# A nanobody against a phage associated protein from Neisseriaceae

Target sequence: MSGLIRVYVVQSLNSGDFLCPYEGDVGFTPYLYRAGFFYNYEEAVETALEEIGQNFHVFGFWADQDKQVN

Starting nanobody, numbered sequentially along the chain: QVQLVESGGGLVQAGGSLRLSCTASGRTSIVGPMAWFRQAPGKERDRVSAISRSGDNTWYHDSVKGRFTISRDNAKNTVYLQMNSLKPEDTAVYYCAAKLRIGRLPDDDYDYWGQGTQVTVSS

Folding the sequences together gives this model.
Amino acid sequence: MSGLIRVYVVQSLNSGDFLCPYEGDVGFTPYLYRAGFFYNYEEAVETALEEIGQNFHVFGFWADQDKQVN
Amino acid sequence: QVQLVESGGGLVQAGGSLRLSCTASGRTSIVGPMAWFRQAPGKERDRVSAISRSGDNTWYHDSVKGRFTISRDNAKNTVYLQMNSLKPEDTAVYYCAAKLRIGRLPDDDYDYWGQGTQVTVSS
């Protein structure tokens, strides 16, 4: 538990791309390793509804706070 | 792009109160967590308090716990810092900062910053 945090990633099922931070805004990337993270499931869904609409999937997994993810 | 503007700073006597406001404008739908920082002359900029986008999760530096309260009103795109029982040690320029609602790991950086508002607490 300590050192691991729950994170969520959003994928558009229209394109297969993932939501990510992009130039101070929300954008899309085809690469999972560049996907942005949400720390709250409800925020992921809300953002997905705004940026994609209904056709998306939210993936949850555990991430190490001290580990670089690039 | 998002702009942040602070207001509510000023001169107050020790034991007094101030309420700071920070209003976001521009593409505010992308704004996530927000925070207040402060920087006194010759000191590093330190985070004072933070709040999640929903307002449900808050954080306070130990030096302000019990005296300061952070809140937000998303309908007005505004975050507040209610500062009670002010001490001369609270004298600083206070900055509003915001993160995007989507982030990267490690997520230590704030994406947007205001220009700051001076708070001066006299004895």
């Amino acid at each position: 538990m300590s050192g691991l945090i729950r994170v969520y990633v959003v994928q558009s099922l229209n394109s297969g791309d993932f939501l990510c931070p992009y130039e101070g805004d929300v954008g899309f990337t085809p690469y999972l390793y560049r996907a942005g993270f949400f720390y709250n499931y409800e925020e992921a869904v809300e953002t997905a509804l705004e940026e994609i609409g209904q056709n998306f999937h939210v993936f949850g997994f555990w991430a190490d706070q001290d580990k670089q993810v690039n | 792009q998002v702009q942040l503007v602070e207001s509510g700073g000023g001169l107050v006597q020790a034991g007094g109160s101030l309420r700071l406001s920070c209003t976001a404008s521009g593409r505010t739908s992308i704004v996530g967590p927000m925070a207040w920082f402060r920087q006194a002359p010759g000191k590093e900029r330190d985070r004072v308090s933070a709040i999640s986008r929903s307002g449900d999760n808050t954080w306070y530096h130990d030096s302000v716990k019990g005296r300061f309260t952070i809140s937000r009103d998303n309908a007005k795109n505004t975050v507040y810092l209610q500062m009670n029982s002010l001490k001369p040690e609270d004298t600083a320029v206070y900055y509003c900062a915001a993160k995007l609602r989507i982030g990267r790991l490690p997520d230590d950086d704030y994406d947007y910053w205001g220009q700051g508002t001076q708070v001066t607490v006299s004895s």

Every structure here is computed, and every verdict on binding comes from a prediction of the interface, not from a measurement.

## R101W and R104M

What happens when two CDR3 arginines of the nanobody become tryptophan and methionine? The predicted effect is strongly negative relative to the parent, the best design so far. In the parent, Arg101 forms salt bridges with the target's Glu43, Glu46 and Glu50 and a hydrogen bond to Thr47, while Arg104 rests on target Pro21 and hydrogen-bonds to its backbone. The mutant cannot be placed reliably. Lost charge and the bulk of tryptophan are both plausible causes.

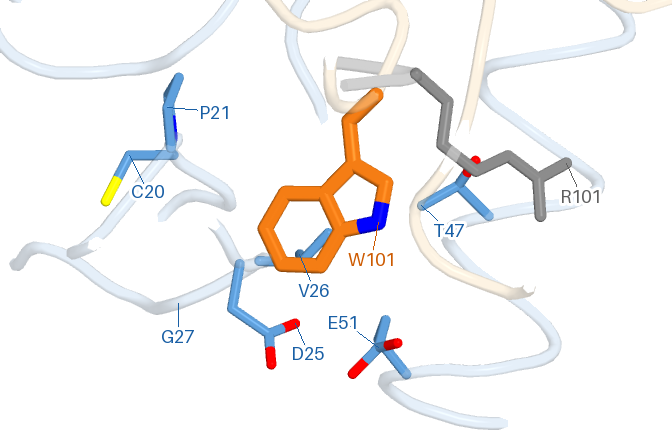
R101W laid onto the parent's pose near target Val26, Thr47 and Glu51, with the old side chain gray, the new one orange and target residues blue. Each close-up shows one of several predicted models, with close polar atoms joined by dashes; some don't hold up in repeat predictions, and the text doesn't count them.

## R53N and R104V

How does the parent take asparagine in CDR2 and valine in CDR3? The modelled interface is essentially unchanged, and the parent stays. Asn53 trades a salt bridge with target Glu43 for a hydrogen bond, and Val104 still touches target Pro21, without the backbone bond. The binder's Arg101 also settles against target Phe38 and Glu43. Neither replaced arginine seems indispensable, perhaps because the smaller residues keep the same partners.

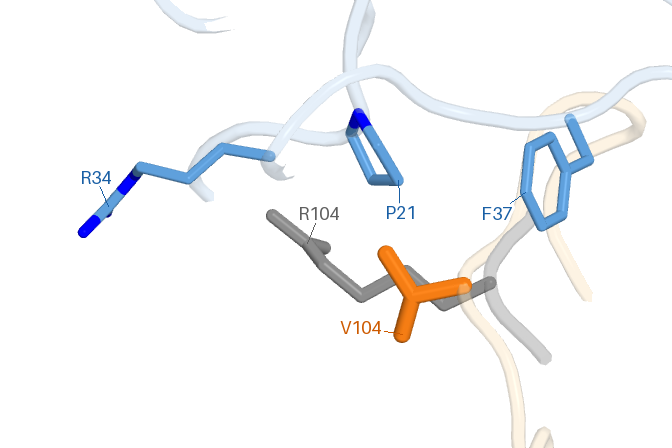
R104V beside target Pro21, Arg34 and Phe37.

## S29P and D107F

What do proline in CDR1 and phenylalanine in CDR3 bring? The modelled interface deteriorates, and the mutant's position is uncertain. The parent's Ser29 only grazes target Glu50, and Asp107 only grazes target Tyr39, so lost contacts explain little. Proline may constrain the loop, or the ring may be hard to accommodate.

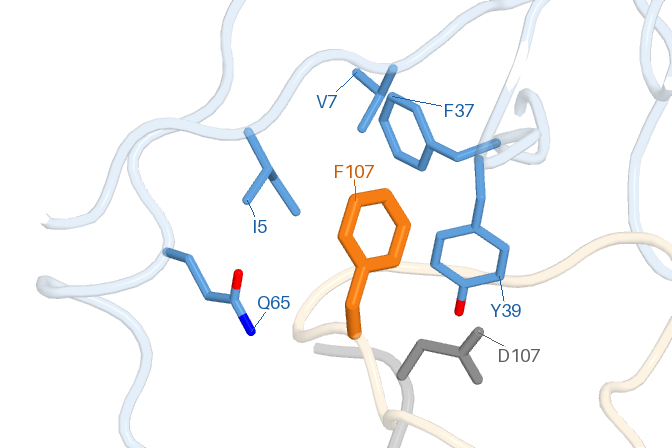
D107F near target Ile5, Phe37 and Tyr39.

## R27M and P106V

Can methionine in CDR1 and valine in CDR3 stand in for arginine and proline? The predicted effect is heavily negative, with no dependable placement on the target. The parent's Arg27 makes salt bridges with target Asp25 and Glu51, and Pro106 lies against target Gln68. Methionine offers length without charge, which probably suits that acidic pair poorly, although valine may also disturb CDR3.

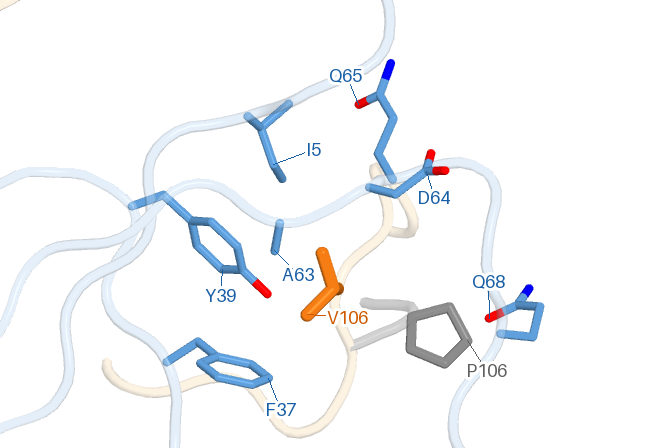
P106V near target Tyr39, Gln65 and Gln68.

## R27N and R101Y

What if neutral polar residues replace an arginine in each of CDR1 and CDR3? The modelled interface deteriorates sharply, and the binding arrangement is left in doubt. The mutant gives up the charge that Arg27 offers target Asp25 and Glu51, along with the charge that Arg101 offers the helical face around target Glu43. Asparagine may be too short or tyrosine too bulky, and this pairing cannot tell us which.

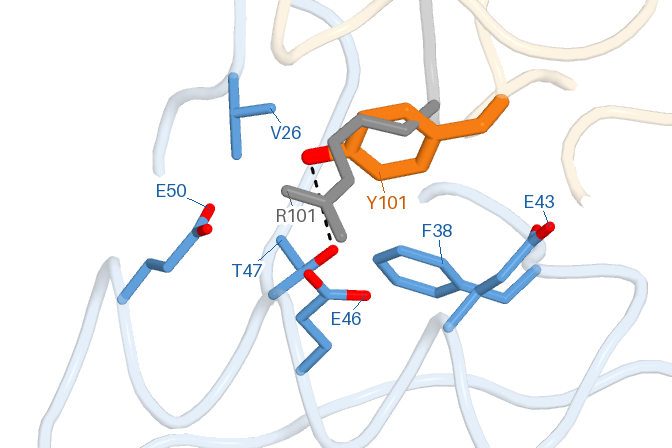
R101Y among target Phe38, Glu43, Glu46, Thr47 and Glu50.

## R101L and R104V

Suppose the two CDR3 arginines become leucine and valine: what then? The predicted effect is about neutral, so the starting design remains the parent. Leu101 has no salt bridges but nestles against target Phe38 and Glu43. Val104 keeps touching target Pro21, while the binder's Leu100 loses it. Nonpolar contact apparently can replace charge at 101, which suggests that lost charge there does not by itself explain the tryptophan and tyrosine mutants.

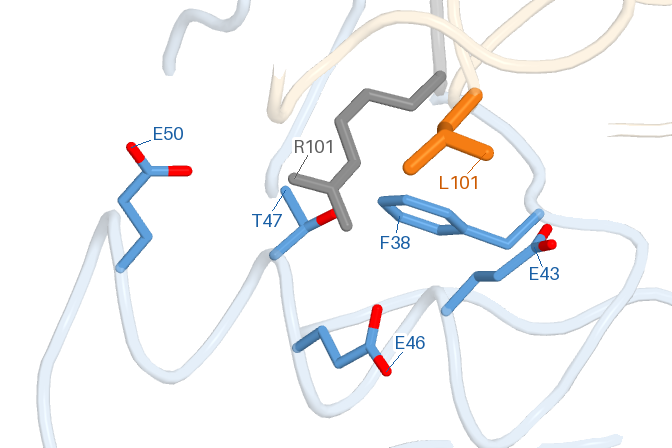
R101L beside target Phe38, Glu43 and Thr47.

## L100F and I102V

What follows from enlarging one nonpolar CDR3 residue and trimming another? A large negative effect is predicted, and no trustworthy complex emerges. In the parent, Leu100 lies against target Pro21, Gly24 and Asp25. Ile102 fits between the target's Leu19, Cys20 and Pro21, on a strand, and Gly36 and Phe38, in a loop. Valine may underfill that site, and phenylalanine may fit its own poorly.

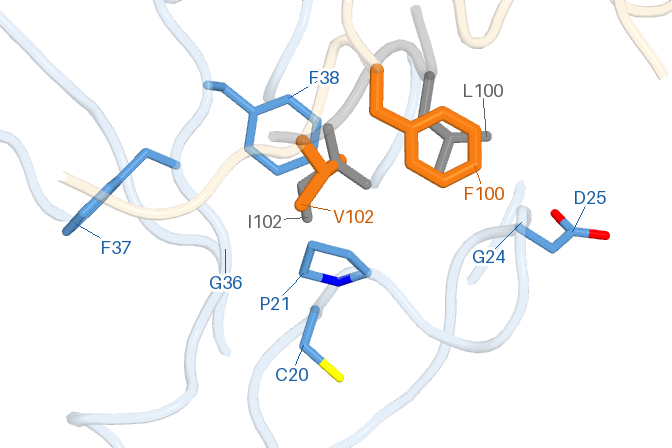
I102V and L100F near target Cys20, Pro21, Gly24, Asp25 and Phe38.

## L100F and D107G

How does the same phenylalanine fare alongside a CDR3 glycine? The modelled interface deteriorates. Phe100 makes only glancing contact with target Gly24, and Gly107 merely brushes target Ile5, Tyr39 and Gln65. The nanobody shifts: Arg27 loses its salt bridge with target Glu51 and bonds to the Glu23 backbone, while Ile30 leaves target Val26 for Gly24. The ring may be displacing the binder, though a more flexible loop could contribute.

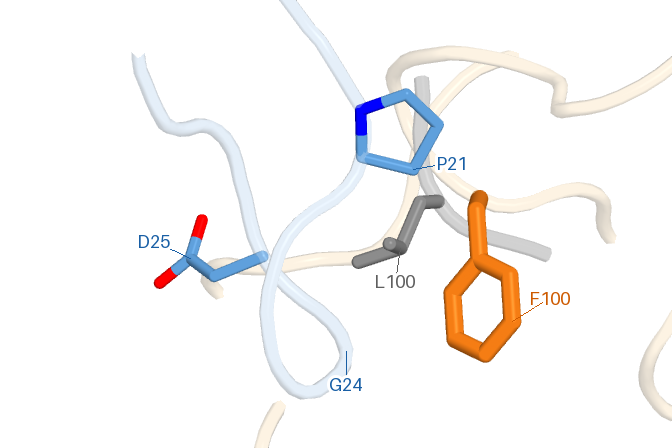
L100F beside target Pro21, Gly24 and Asp25.

## S29H and R101V

What comes of histidine in CDR1 together with valine in CDR3? The predicted effect is positive, and this mutant becomes the parent. Where serine hardly reached target Glu50, His29 lies against it and hydrogen-bonds to Glu51. Val101 exchanges arginine's salt bridges for close contact with target Phe38 and Glu43. Elsewhere, the binder's Arg53 gains a salt bridge with target Glu46, and Ile102 reaches target Phe37. Both substitutions plausibly suit their surroundings, but the credit cannot be divided.

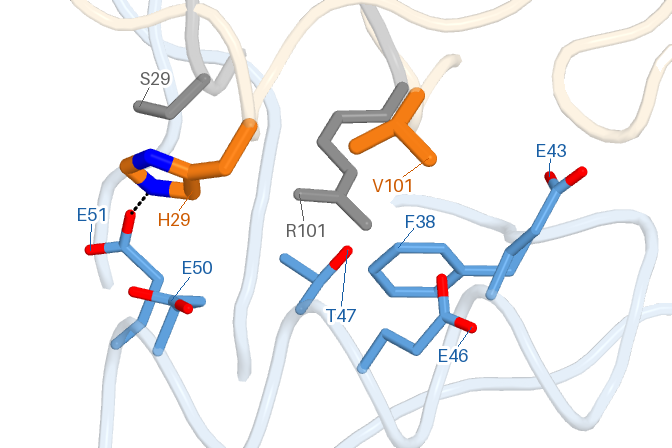
R101V and S29H near target Phe38, Glu43, Glu50 and Glu51.

## L100D and D107A

What if CDR3 gains an aspartate at one position and loses one at another? The modelled interface deteriorates severely, with no reliable arrangement of the two proteins. Asp100 would put a negative charge where leucine meets target Pro21, Gly24 and Asp25, so repulsion and lost nonpolar contact are likely. The binder's Asp107 only skims target Tyr39, but it may help shape the loop.

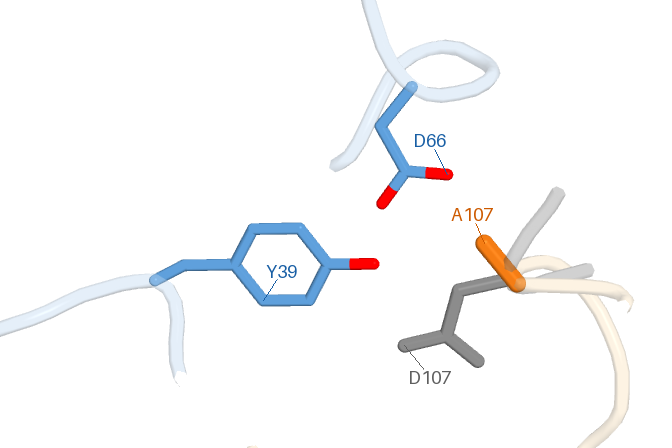
D107A laid onto the parent's pose near target Tyr39 and Asp66.

## I30L and I102L

Does it matter whether these CDR1 and CDR3 residues are isoleucine or leucine? With both exchanged, the predicted effect is negative. Leu30 retains target Asp25 and Val26. Leu102 keeps most of its partners, exchanging target Phe37 for Val26. Such similar contacts do not explain the decline, though the position of the side chain's branch may matter for a close fit.

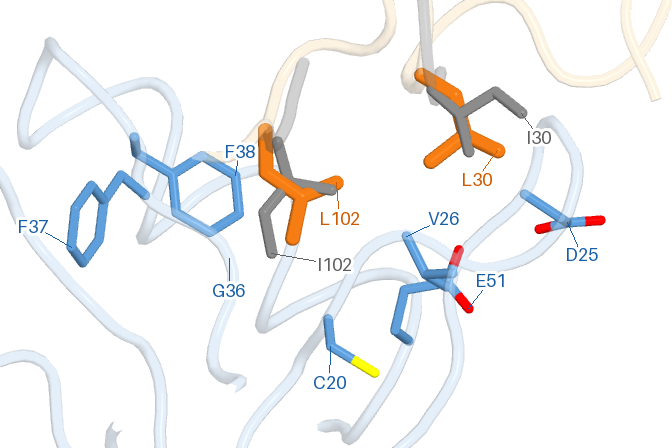
I102L and I30L near target Cys20, Asp25, Val26, Phe37 and Phe38.

## R27H and W59Y

How do histidine in CDR1 and tyrosine in CDR2 compare with the parent's residues? The modelled interface deteriorates. His27 hydrogen-bonds to target Asp25, but the salt bridges with Asp25 and Glu51 are gone. Tyr59 makes no lasting contact, whereas tryptophan leaned on target Asn70. Either loss could matter, and histidine, shorter and mostly uncharged, seems ill suited to spanning the two acids.

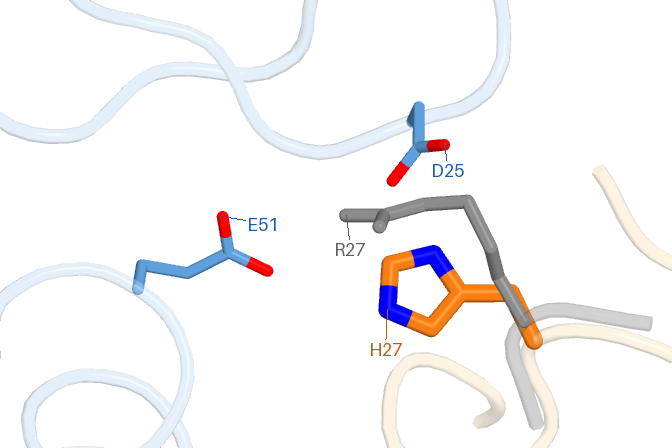
R27H beside target Asp25 and Glu51.

## I30S and R53Y

What about serine in CDR1 paired with tyrosine in CDR2? The predicted effect is very negative, and the mutant's placement is doubtful. The parent's Ile30 covers target Asp25 and Val26, while Arg53 touches target Glu43 and forms a salt bridge with Glu46. Serine offers little nonpolar surface. Since asparagine was tolerated at 53 in an earlier parent, any harm from tyrosine may reflect shape more than charge.

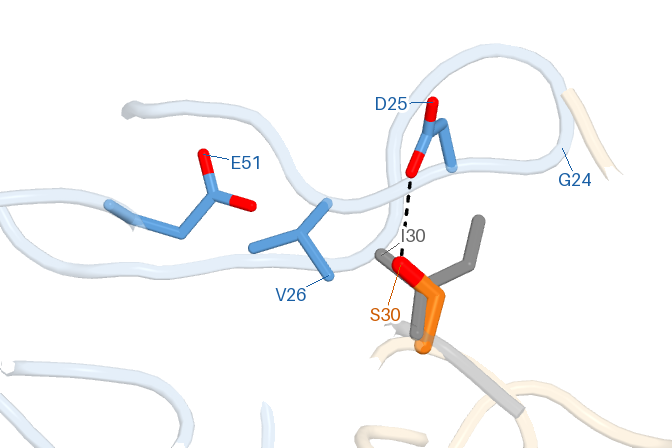
I30S near target Gly24, Asp25, Val26 and Glu51.

## V101I and P106G

Where do isoleucine and glycine in CDR3 take the design? The modelled interface improves, and both substitutions pass into the new parent. Ile101 meets target Phe38 and Glu43, as valine did. Pro106 had no persistent contact in the outgoing parent, and Gly106 only brushes target Asp66 and Lys67. The binder's Arg53 even loses its salt bridge with target Glu46. The contacts leave the gain unexplained; fuller packing at 101 or a more relaxed loop might account for it.

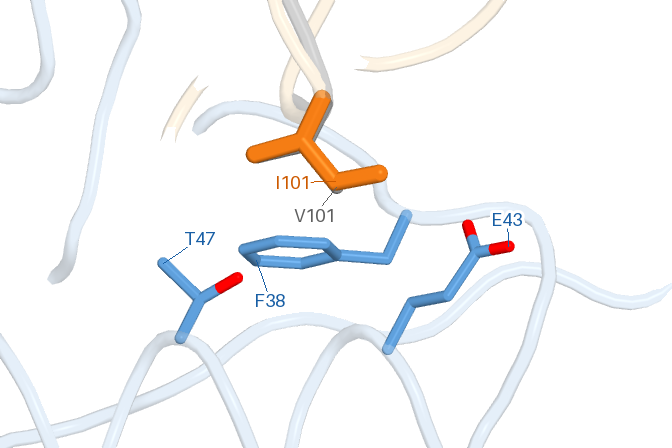
V101I beside target Phe38, Glu43 and Thr47.

## H29S and I101R

What happens if the original serine and arginine return while Gly106 stays? The predicted effect is strongly negative. Ser29 hydrogen-bonds to target Glu50 but lacks histidine's bond to Glu51. Arg101 regains salt bridges with target Glu43 and Glu46, yet leaves Phe38. New contacts from the binder's Arg104 and Leu105 do not compensate. His29 and Ile101 evidently matter as a pair, and extra salt bridges are no guarantee of better predicted binding.

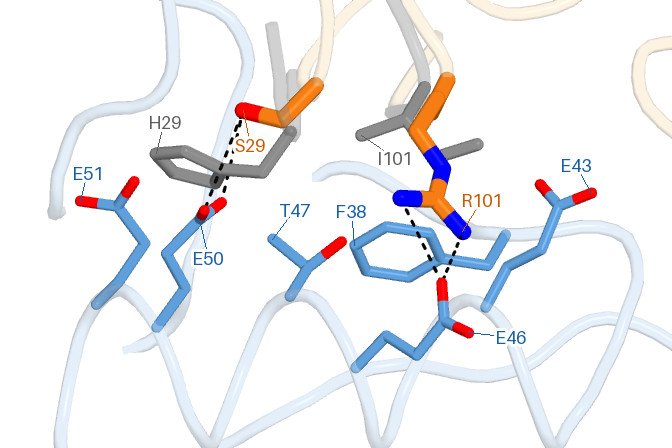
I101R and H29S near target Phe38, Glu43, Glu46, Glu50 and Glu51.

## H29N and L100P

How do asparagine in CDR1 and proline in CDR3 perform? The modelled interface deteriorates greatly. Asn29 reproduces histidine's contacts with target Glu50 and Glu51, but Pro100 has no stable hold where leucine met target Gly24 and Asp25. The binder's Gln1 also loses its bond to the target's Glu23 backbone, while Leu105 gains target Ala63. Proline is the likelier cause, since it removes contact and restricts the backbone.

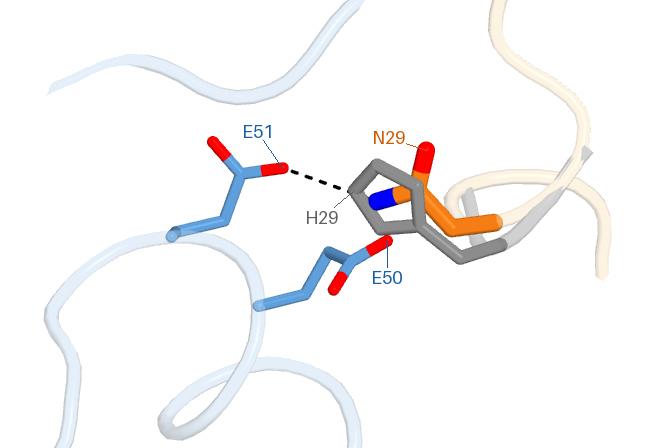
H29N beside target Glu50 and Glu51.

## I101M and I102M

Can methionines take the place of the adjacent CDR3 isoleucines? The predicted effect is negative by a wide margin. Met101 still touches target Phe38 and Glu43, and Met102 keeps all of isoleucine's partners while adding target Val26. The contacts alone do not account for this. Flexible, unbranched chains may fit less snugly and do less to hold the loop in shape.

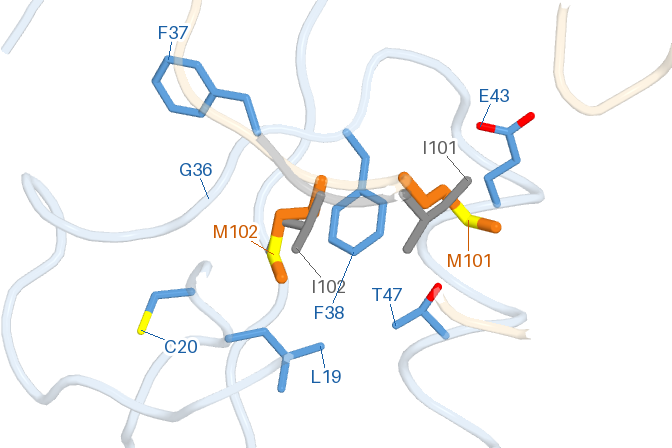
I102M and I101M near target Leu19, Cys20, Phe38 and Glu43.

## What this target wants from a binder

The best design overall carries S29H, R101I and P106G. Its modelled interface is confidently predicted and greatly improved over the start.

Final sequence: QVQLVESGGGLVQAGGSLRLSCTASGRTHIVGPMAWFRQAPGKERDRVSAISRSGDNTWYHDSVKGRFTISRDNAKNTVYLQMNSLKPEDTAVYYCAAKLIIGRLGDDDYDYWGQGTQVTVSS

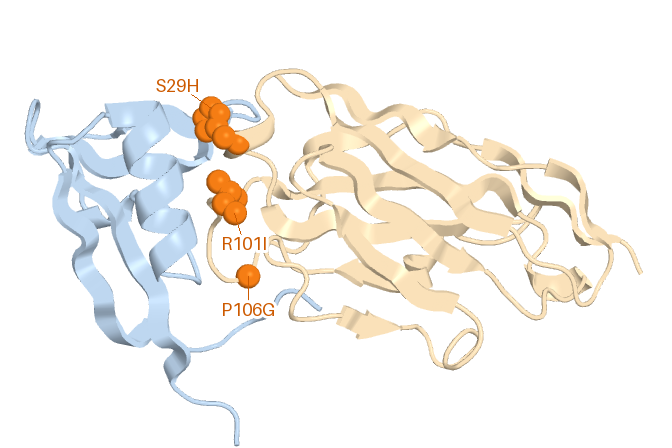
The whole final complex, with the target pale blue, the binder pale orange and the side chains that differ from the start as orange spheres.

The predictions favor a nonpolar, branched core in CDR3: Leu100 against target Gly24 and Asp25, Ile101 against target Phe38 and Glu43, and Ile102 between target Leu19–Pro21 and Gly36 and Phe38. Beside this core, the binder's Gly103 makes a backbone hydrogen bond with target Phe37, Leu105 covers target Phe37 and Tyr39, and Asp108 pairs with target Lys67, although these binder positions were never varied. Glycine at 106 accompanies the best result.

In CDR1, they favor a long, positive Arg27 for target Asp25 and Glu51, a hydrogen-bonding His29 at target Glu50 and Glu51, and a nonpolar Ile30 over target Val26. In the starting design, positions 53 and 104 tolerate asparagine and valine.

They disfavor mutants that remove Arg27, replace Leu100 or Ile102, or put an aromatic ring or methionine at 101. Because substitutions came in pairs, each of these warnings is an inference. The target's acidic helix invites arginine at 101, yet the best modelled interface has a compact nonpolar side chain there, reaching target Phe38.